The target is the chloroplastic 30S ribosomal protein 3 from Cyanidiaceae, possibly a single domain of it: MKLKLKTVSSAHLLAIAVDQMLTATVFMPVTCYYFWPRTDAWNLLKTELESKVWIPISQRKQLLDEATHVINHWQNHAFLLVITGFLCYSS

The starting antibody Fv, with VH and VL each numbered sequentially, is: VH: QVQLVQSGAEMKKPGASVKVSCKASGYTFTKHRIHWVRQAPGQGLEWMGWIIPADGEANYAQKFQDWVTMTRDTSINTAYMELRLRSDDTAVYYCARRGHHEGGYGFDDWGQGTLVTVSS VL: DIQMTQSPSFLSASVGDRVTITCRASQGISDQLAWYQQKPGKAPKLLIYAADKLQRGVPSRFGGSGSGTEFTLTISSLQPEDFATYYCQQSLYFPFTFGPGTKVEIK

This is the structural model for those sequences.
């Protein structure tokens, strides 16, 4: 199972979500988009991922670490961020 | 080398406005947010908000939303914070920036601070 | 808003002592905690970022630890220049919030 952090950003808003990659071009939403700084996006994403017991703890931690990195990168820079995805495998 | 140089101390009466400046050098001004933080005498630090210099839009902590205006002039690499003063707004006002290199995740560059004293 | 608390509020110590300051967040902030040192009349100086990463130019006697809601700053052998006020600050949630500070004075 391949889970991917999905981000969309502008200088004013960062949106984060998790998708499942079914194929190289087909994605299925796992979570809603959460918007930083308008909401507590990191905590909302964490809570939704925790509610999905089929997600291994190691993959959840990896996805949340990447979300933290994306939030920090966005905070440190004031220009458009490119959509970033990370592959997490259930072993 | 990043530098943030602020305007000098101000003494004002309640109801007056103050506009504090923060001149940036040593980096590309439009690529990084400028944050404002205040500190009342003998008190802790309080984050006020940031401005995005590229388009001049700001995000404020809710507490300051109605009293503070953050602006900038990109031709002189300067950010401004304007506050309509009340008697309890005496404080040192700092501008600050988050790291653009190895630090990354904290305010590693600060202005020297601007004391604004409000007395009736 | 995330409430940040620090303990102790005030600390009296001698040169050479090991000093530990605790910071607590009202909800989990991952490792997104910074520590600042502030001397009277000066701007804060960044010591630690991401809970445990030492800022460039900061002496190795400073260390940070913690994750989630509980964090510590440790000074392994207090020096005369370390008498200051120390603040924690979270940056995972908007608005950013600081702890109330811990003043470290000479005993």
């Amino acid at each position: 199972m391949k889970l991917k952090l999905k981000t969309v950003s502008s200088a004013h808003l960062l949106a984060i979500a998790v998708d499942q990659m079914l194929t190289a071009t087909v994605f299925m939403p796992v979570t809603c988009y959460y918007f930083w700084p308008r909401t507590d996006a990191w905590n909302l994403l964490k809570t939704e991922l925790e509610s999905k017991v089929w997600i291994p703890i190691s993959q959840r931690k990896q996805l949340l670490d990447e979300a933290t990195h994306v939030i920090n990168h966005w905070q440190n820079h004031a220009f458009l961020l490119v959509i970033t995805g990370f592959l997490c495998y259930s072993s | 080398q990043v530098q943030l140089v602020q305007s000098g101390a101000e003494m004002k009466k309640p109801g007056a406005s103050v506009k504090v400046s923060c001149k940036a050098s040593g980096y590309t001004f439009t690529k990084h947010r400028i944050h404002w933080v205040r500190q009342a005498p003998g008190q802790g630090l309080e984050w006020m908000g940031w401005i995005i210099p590229a388009d001049g839009e700001a995000n404020y902590a809710q507490k300051f939303q109605d009293w503070v205006t953050m602006t900038r002039d990109t031709s002189i690499n300067t950010a401004y914070m304007e506050l309509r003063l009340r008697s309890d707004d005496t404080a040192v006002y700092y501008c600050a920036r988050r790291g653009h290199h190895e630090g990354g995740y904290g305010f590693d560059d600060w202005g020297q601070g601007t004391l604004v004293t409000v007395s009736s | 808003d995330i409430q940040m608390t620090q303990s102790p509020s005030f600390l009296s110590a001698s040169v050479g002592d090991r000093v530990t300051i605790t910071c607590r967040a009202s909800q989990g902030i991952s490792d997104q905690l910074a520590w600042y040192q502030q001397k009277p009349g000066k701007a804060p100086k960044l010591l630690i970022y991401a809970a445990d990463k030492l800022q460039r130019g900061v002496p190795s006697r400073f260390g940070g630890s913690g994750s989630g809601t509980e964090f510590t700053l440790t000074i392994s052998s207090l020096q005369p220049e370390d008498f200051a006020t120390y603040y924690c600050q979270q940056s995972l949630y908007f608005p950013f919030t600081f702890g109330p500070g811990t003043k470290v004075e000479i005993k």

All structures and binding effects described here are computational predictions, not measurements.

The first candidate carries VL L92R in CDR-L3. L92 rests against target W42, and its backbone hydrogen-bonds to target W36. Predicted affinity is much lower than that of the parent sequence, here the starting design. The variant cannot be placed reliably on the target, but a long, charged side chain plausibly suits this aromatic surface poorly.

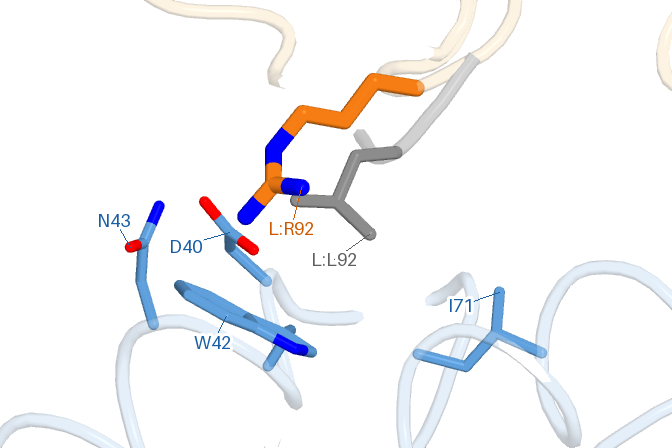
VL L92R near target D40, W42, N43 and I71, with the old side chain in gray, the new one in orange and target residues in blue. The close-ups each come from a single predicted structure, whose polar contacts are dashed; the text counts only contacts that most of the models share.

VL S91V alters the adjacent serine, whose backbone hydrogen-bonds to target Q75. The candidate is predicted to be a poorer binder than the parent sequence. Its binding mode is uncertain. Valine keeps the backbone atoms, so its added bulk or missing hydroxyl may be responsible.

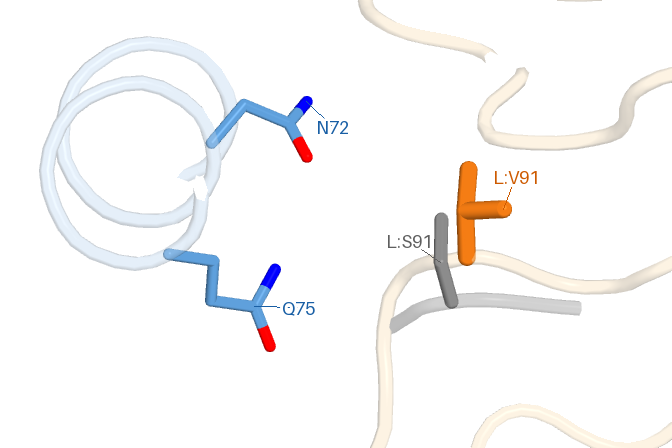
VL S91V with target N72 and Q75.

VL L92S puts a small polar residue in place of the leucine that contacts target W42. Against the target, this variant is predicted to perform far worse than the parent sequence. No dependable complex emerges, and serine probably offers the tryptophan too little nonpolar surface.

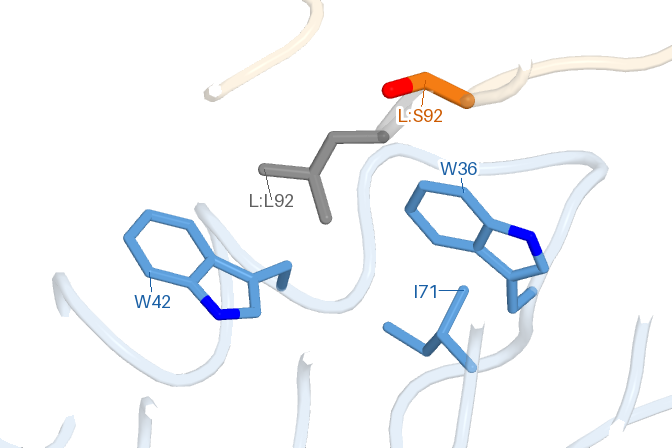
VL L92S with target W36, W42 and I71.

VL F94G removes the CDR-L3 ring that lies against target P37. Predicted binding trails that of the parent sequence by a wide margin, and the geometry of the complex is unresolved. Glycine likely forfeits a favorable aromatic contact with proline and may also loosen the loop.

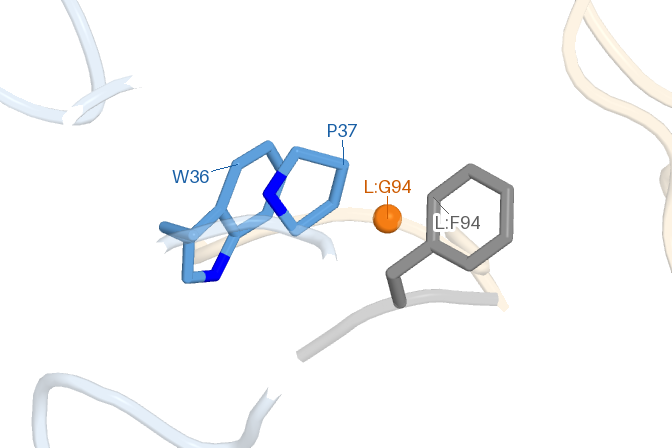
VL F94G laid onto the parent pose, with target W36 and P37.

VH D55H replaces the CDR-H2 aspartate that hydrogen-bonds to target H12. When introduced into the parent sequence, the mutation is predicted to impair binding severely. The new contacts cannot be assigned with confidence, although a second imidazole may be a poorer partner for H12 than a carboxylate.

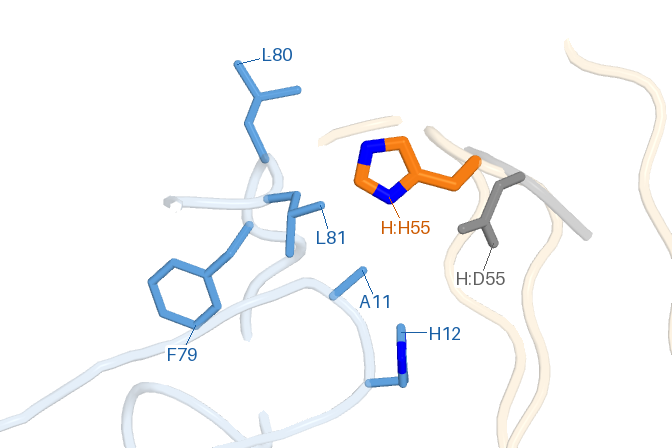
VH D55H with target A11, H12, F79, L80 and L81.

VL S91Q lengthens the residue whose backbone bonds to target Q75 while keeping it polar. Its predicted affinity falls far below that of the parent sequence, with no reliable placement on the target. Since both valine and glutamine are disfavored, limited space seems a better explanation than polarity alone.

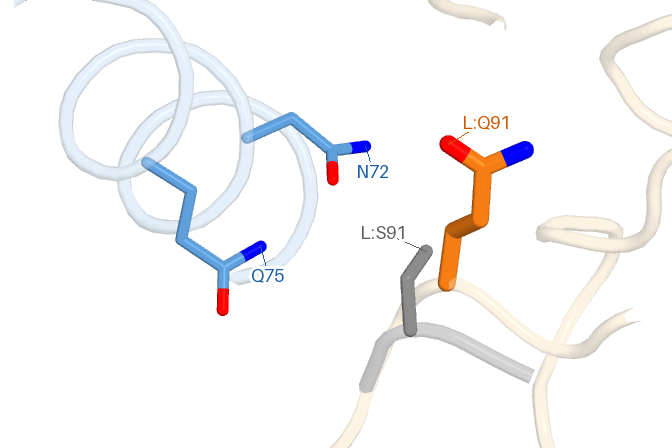
VL S91Q with target N72 and Q75.

VH D55L exchanges the hydrogen-bonding partner of target H12 for a nonpolar residue of similar size. This candidate is expected to bind less well than the parent sequence. L55 contacts target A11 instead, and VH W50, I52 and Y105 gain contacts, but VH K31, H32 and R33 lose hydrogen bonds to the backbone of target A78, N76 and A11, respectively. The added packing apparently does not repay the lost polar interactions.

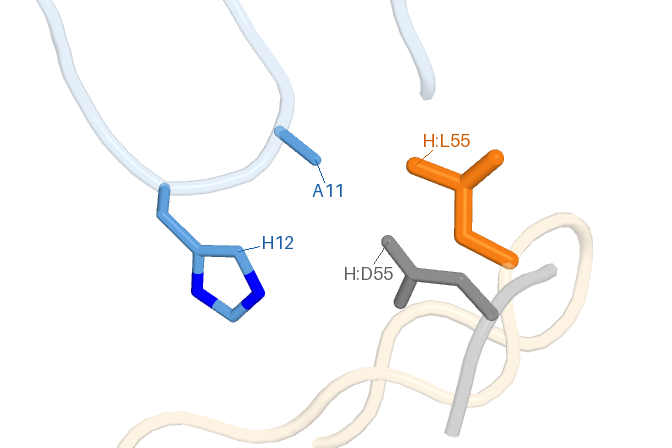
VH D55L with target A11 and H12.

VH G99T adds a side chain to a CDR-H3 glycine that only grazes target N76. The variant is predicted to perform much worse than the parent sequence and yields no trustworthy complex. So marginal a contact does not explain the result, though the loop may need a conformation that a β-branched residue disfavors.

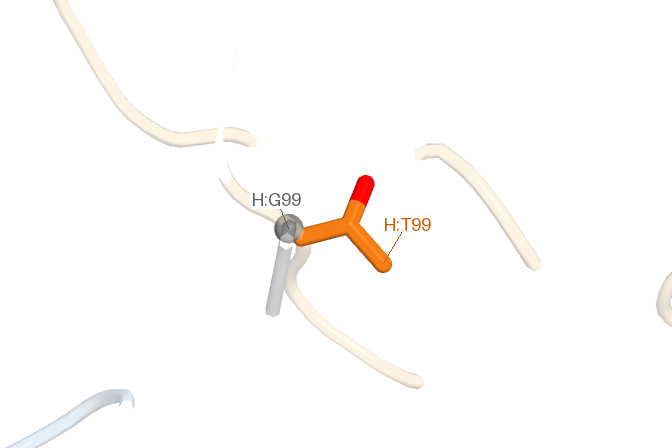
VH G99T, with no target residue close enough to be drawn.

VH R33V shortens a CDR-H1 arginine that hydrogen-bonds to the backbone of target A11, W74, Q75 and H77 and lies against W74, Q75 and A78. Computed binding lags far behind that of the parent sequence. The bound arrangement is uncertain, but valine has neither the reach nor the donor groups to sustain this network.

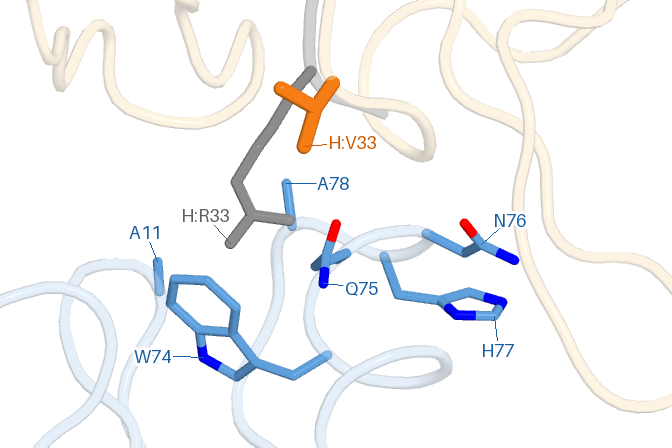
VH R33V laid onto the parent pose, with target A11, W74, Q75, N76, H77 and A78.

VL L92I substitutes an isomer for the leucine that touches target W42 and bonds through its backbone to W36. The mutation is predicted to improve binding greatly, and this candidate becomes the parent sequence. I92 contacts both W42 and target I71, although the backbone bond is absent from this model. Nearby, VL Y93 trades target D40 for W42, and VH W50 and VL F96 lose contact with W36. VH D55 and R98 gain packing with target L80 and N76, respectively. Branching closer to the backbone probably fits the hydrophobic W42–I71 patch better.

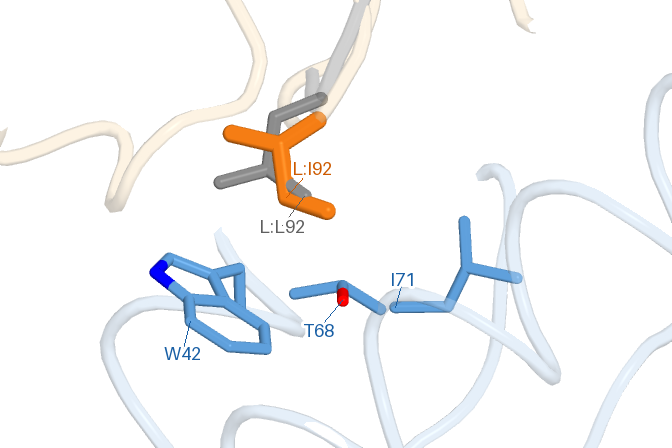
VL L92I with target W42, T68 and I71.

VL I92T keeps the β-branch of the residue now contacting target W42 and I71 but makes it smaller and polar. Predicted affinity is much lower than for the new parent sequence. T92 merely brushes target W36 and Q75, while VL F94 loses contact with Q75 and VH A54 and D55 lose target L80. Branching alone appears insufficient without enough hydrophobic bulk.

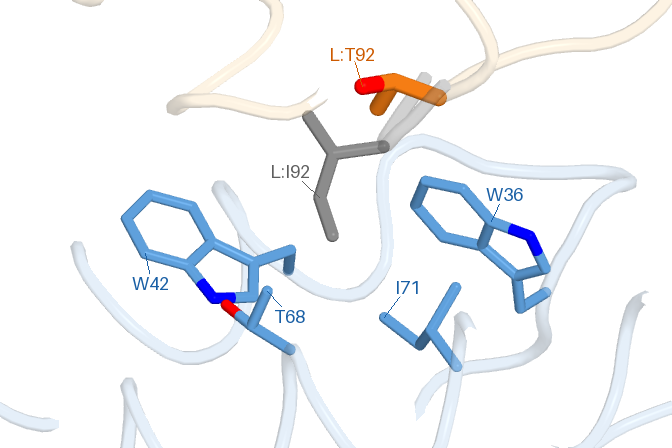
VL I92T with target W36, W42, T68 and I71.

VH I52S changes the CDR-H2 isoleucine that sits against target A11 and H12. The prediction is for a far poorer binder than the parent sequence. Its position on the target is ill defined, and serine presumably leaves the space beside this target loop underfilled.

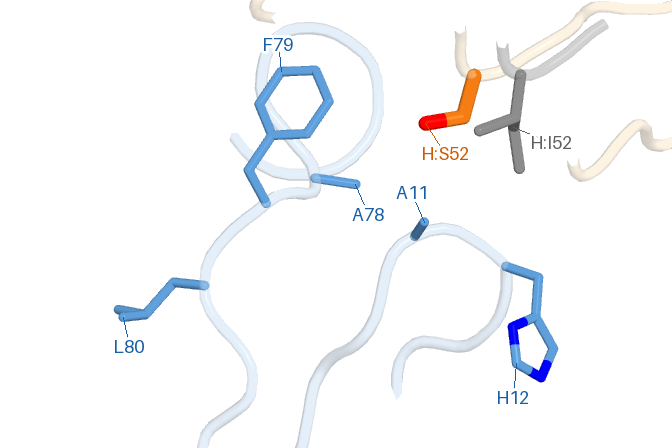
VH I52S with target A11, H12, A78, F79 and L80.

VL S91L places a large nonpolar side chain on the residue whose backbone bonds to target Q75. Against the target, the variant is expected to fare far worse than the parent sequence, again without a credible pose. All three replacements are larger than serine, and the smallest, valine, costs least, which suggests a crowded site.

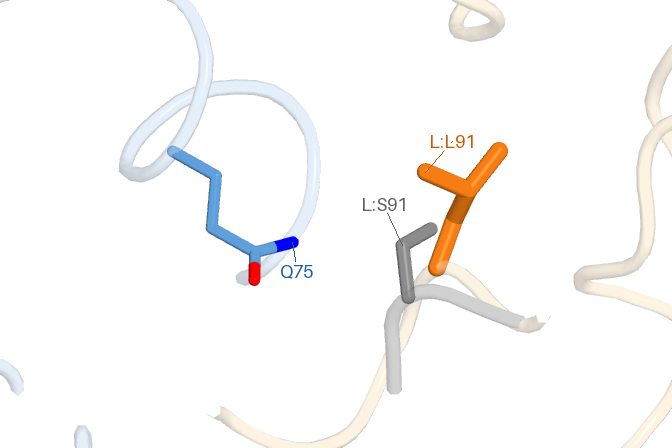
VL S91L with target Q75.

VH R33Y introduces an aromatic ring in place of the arginine that contacts target W74 and bonds to the backbone of A11, W74, Q75 and H77. Predicted binding falls well short of that of the parent sequence, and the complex is poorly determined. Tyrosine supplies more bulk than valine, but its hydroxyl is unlikely to replace the multiple donors of a guanidinium group.

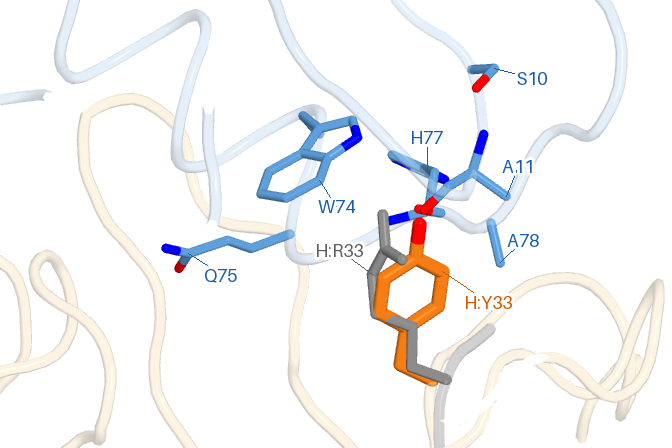
VH R33Y laid onto the parent pose, with target S10, A11, W74, Q75, H77 and A78.

VH H32N replaces the CDR-H1 histidine that hydrogen-bonds to the backbone of target N76. In the parent sequence, this mutation is predicted to weaken binding sharply. N32 keeps that bond, so the direct contact does not account for the loss. VL S30 and Y93 gain contacts, but VH R98 loses its hydrogen bond to target Q75, and VH D55 and VL F94 lose target L80 and W74, respectively. The histidine ring may help position the surrounding loops.

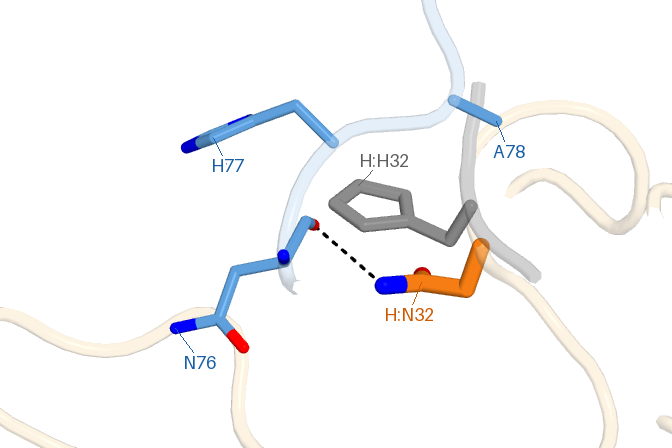
VH H32N with target N76, H77 and A78.

VH I52L moves the branch point of the side chain that contacts target A11 and H12. Computed affinity is far below that of the parent sequence. L52 keeps A11 but exchanges H12 for target A78. Although VH D55 gains packing with H12 and VL I92 with target T68, VH H32 loses its bond to target N76, and VH A54 and D55 lose target L80. Together with the serine variant, this suggests that the site depends on shape as well as hydrophobicity.

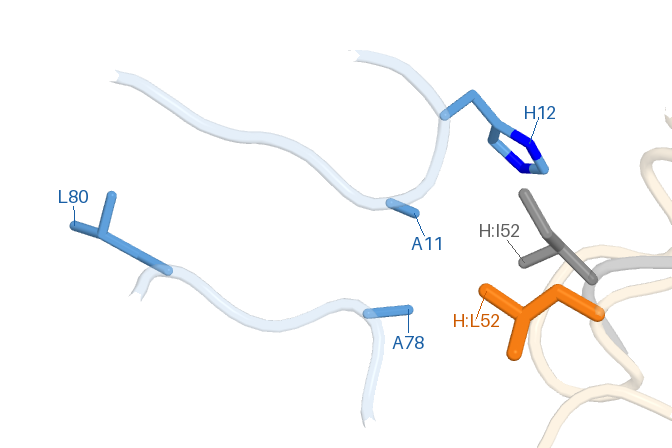
VH I52L with target A11, H12, A78 and L80.

VL Q32S shortens a CDR-L1 glutamine that lies against target T68 and hydrogen-bonds to N72. The candidate is predicted to be a better binder and replaces the parent sequence. S32 gives up T68 but keeps the N72 bond. VH R98 gains a bond to the N72 backbone, and VH R33 and W50 regain target A78 and W36, respectively. VH Y105 loses a bond to target H69, and VL Y93 and F94 lose target W42 and W74. A shorter donor may let the target helix settle more favorably against the Fv.

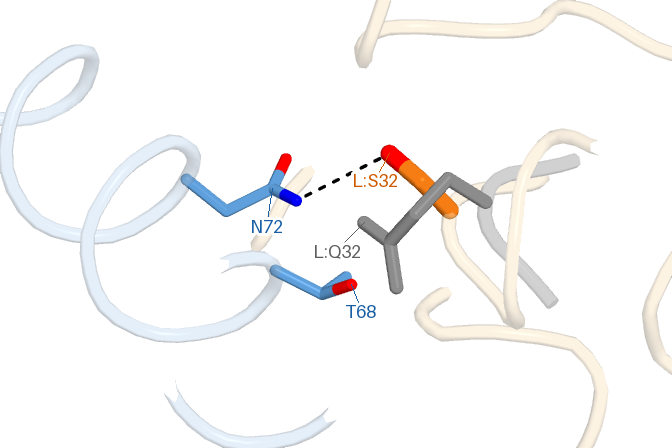
VL Q32S with target T68 and N72.

VH R98S truncates the CDR-H3 arginine that hydrogen-bonds to target N72, Q75 and N76 and also lies along Q75. The variant is predicted to perform much worse than the parent sequence. S98 bonds only to the Q75 backbone. VH W50 and Y105 pick up contacts with Q75, but VH H32 loses its N76 bond, W50 loses target W36 and VH I52 loses target A11. Serine is probably too short to link the polar groups on this helix.

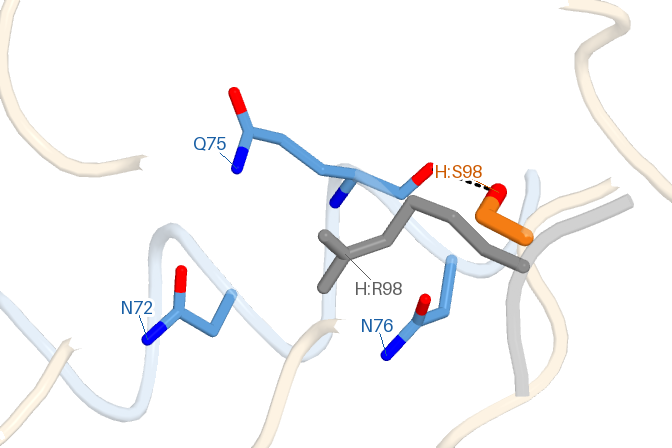
VH R98S with target N72, Q75 and N76.

The best design overall carries VL L92I and VL Q32S. It is predicted to bind far better than the starting design, and its interface is modelled with confidence. Its sequence is: VH: QVQLVQSGAEMKKPGASVKVSCKASGYTFTKHRIHWVRQAPGQGLEWMGWIIPADGEANYAQKFQDWVTMTRDTSINTAYMELRLRSDDTAVYYCARRGHHEGGYGFDDWGQGTLVTVSS VL: DIQMTQSPSFLSASVGDRVTITCRASQGISDSLAWYQQKPGKAPKLLIYAADKLQRGVPSRFGGSGSGTEFTLTISSLQPEDFATYYCQQSIYFPFTFGPGTKVEIK

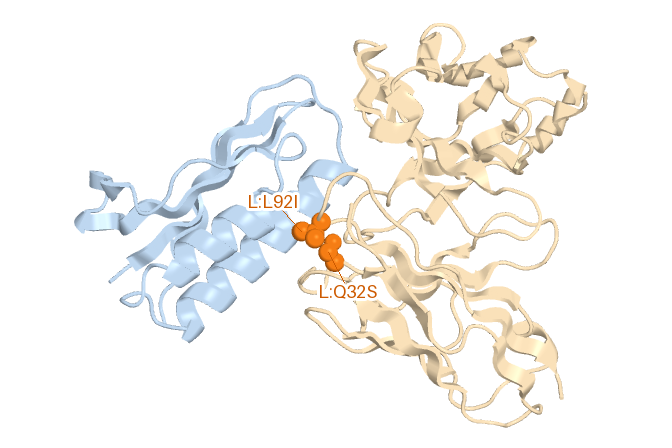
The final complex, with the target in pale blue, the binder in pale orange and the side chains that differ from the start as orange spheres.

For this target, the predictions favor a hydrogen-bonding core with closely fitted hydrophobic residues on either side. The core engages target N72 through A78. It calls for long, multiple-donor arginines at VH R33, which reaches the target backbone, and VH R98, which links N72, Q75 and N76. Histidine at VH 32 and glycine at VH 99 appear to support it. Small polar serines are preferred at VL 32 and 91, and both bond to target N72 in the final model.

On one side, target W42 and I71 favor isoleucine at VL 92, which in the final model also touches T68 and bonds through its backbone to W36. Target P37 favors the aromatic ring of VL F94. On the other side, target A11 and H12 favor isoleucine at VH 52, with aspartate at VH 55 as the partner of H12.

The predictions argue against replacing either arginine, enlarging VL S91 or VH G99, removing the VL F94 ring, and putting polar or charged residues at VL 92 or VH 52. Even conservative exchanges need individual evaluation, since leucine in place of isoleucine is much less favorable at both of those positions.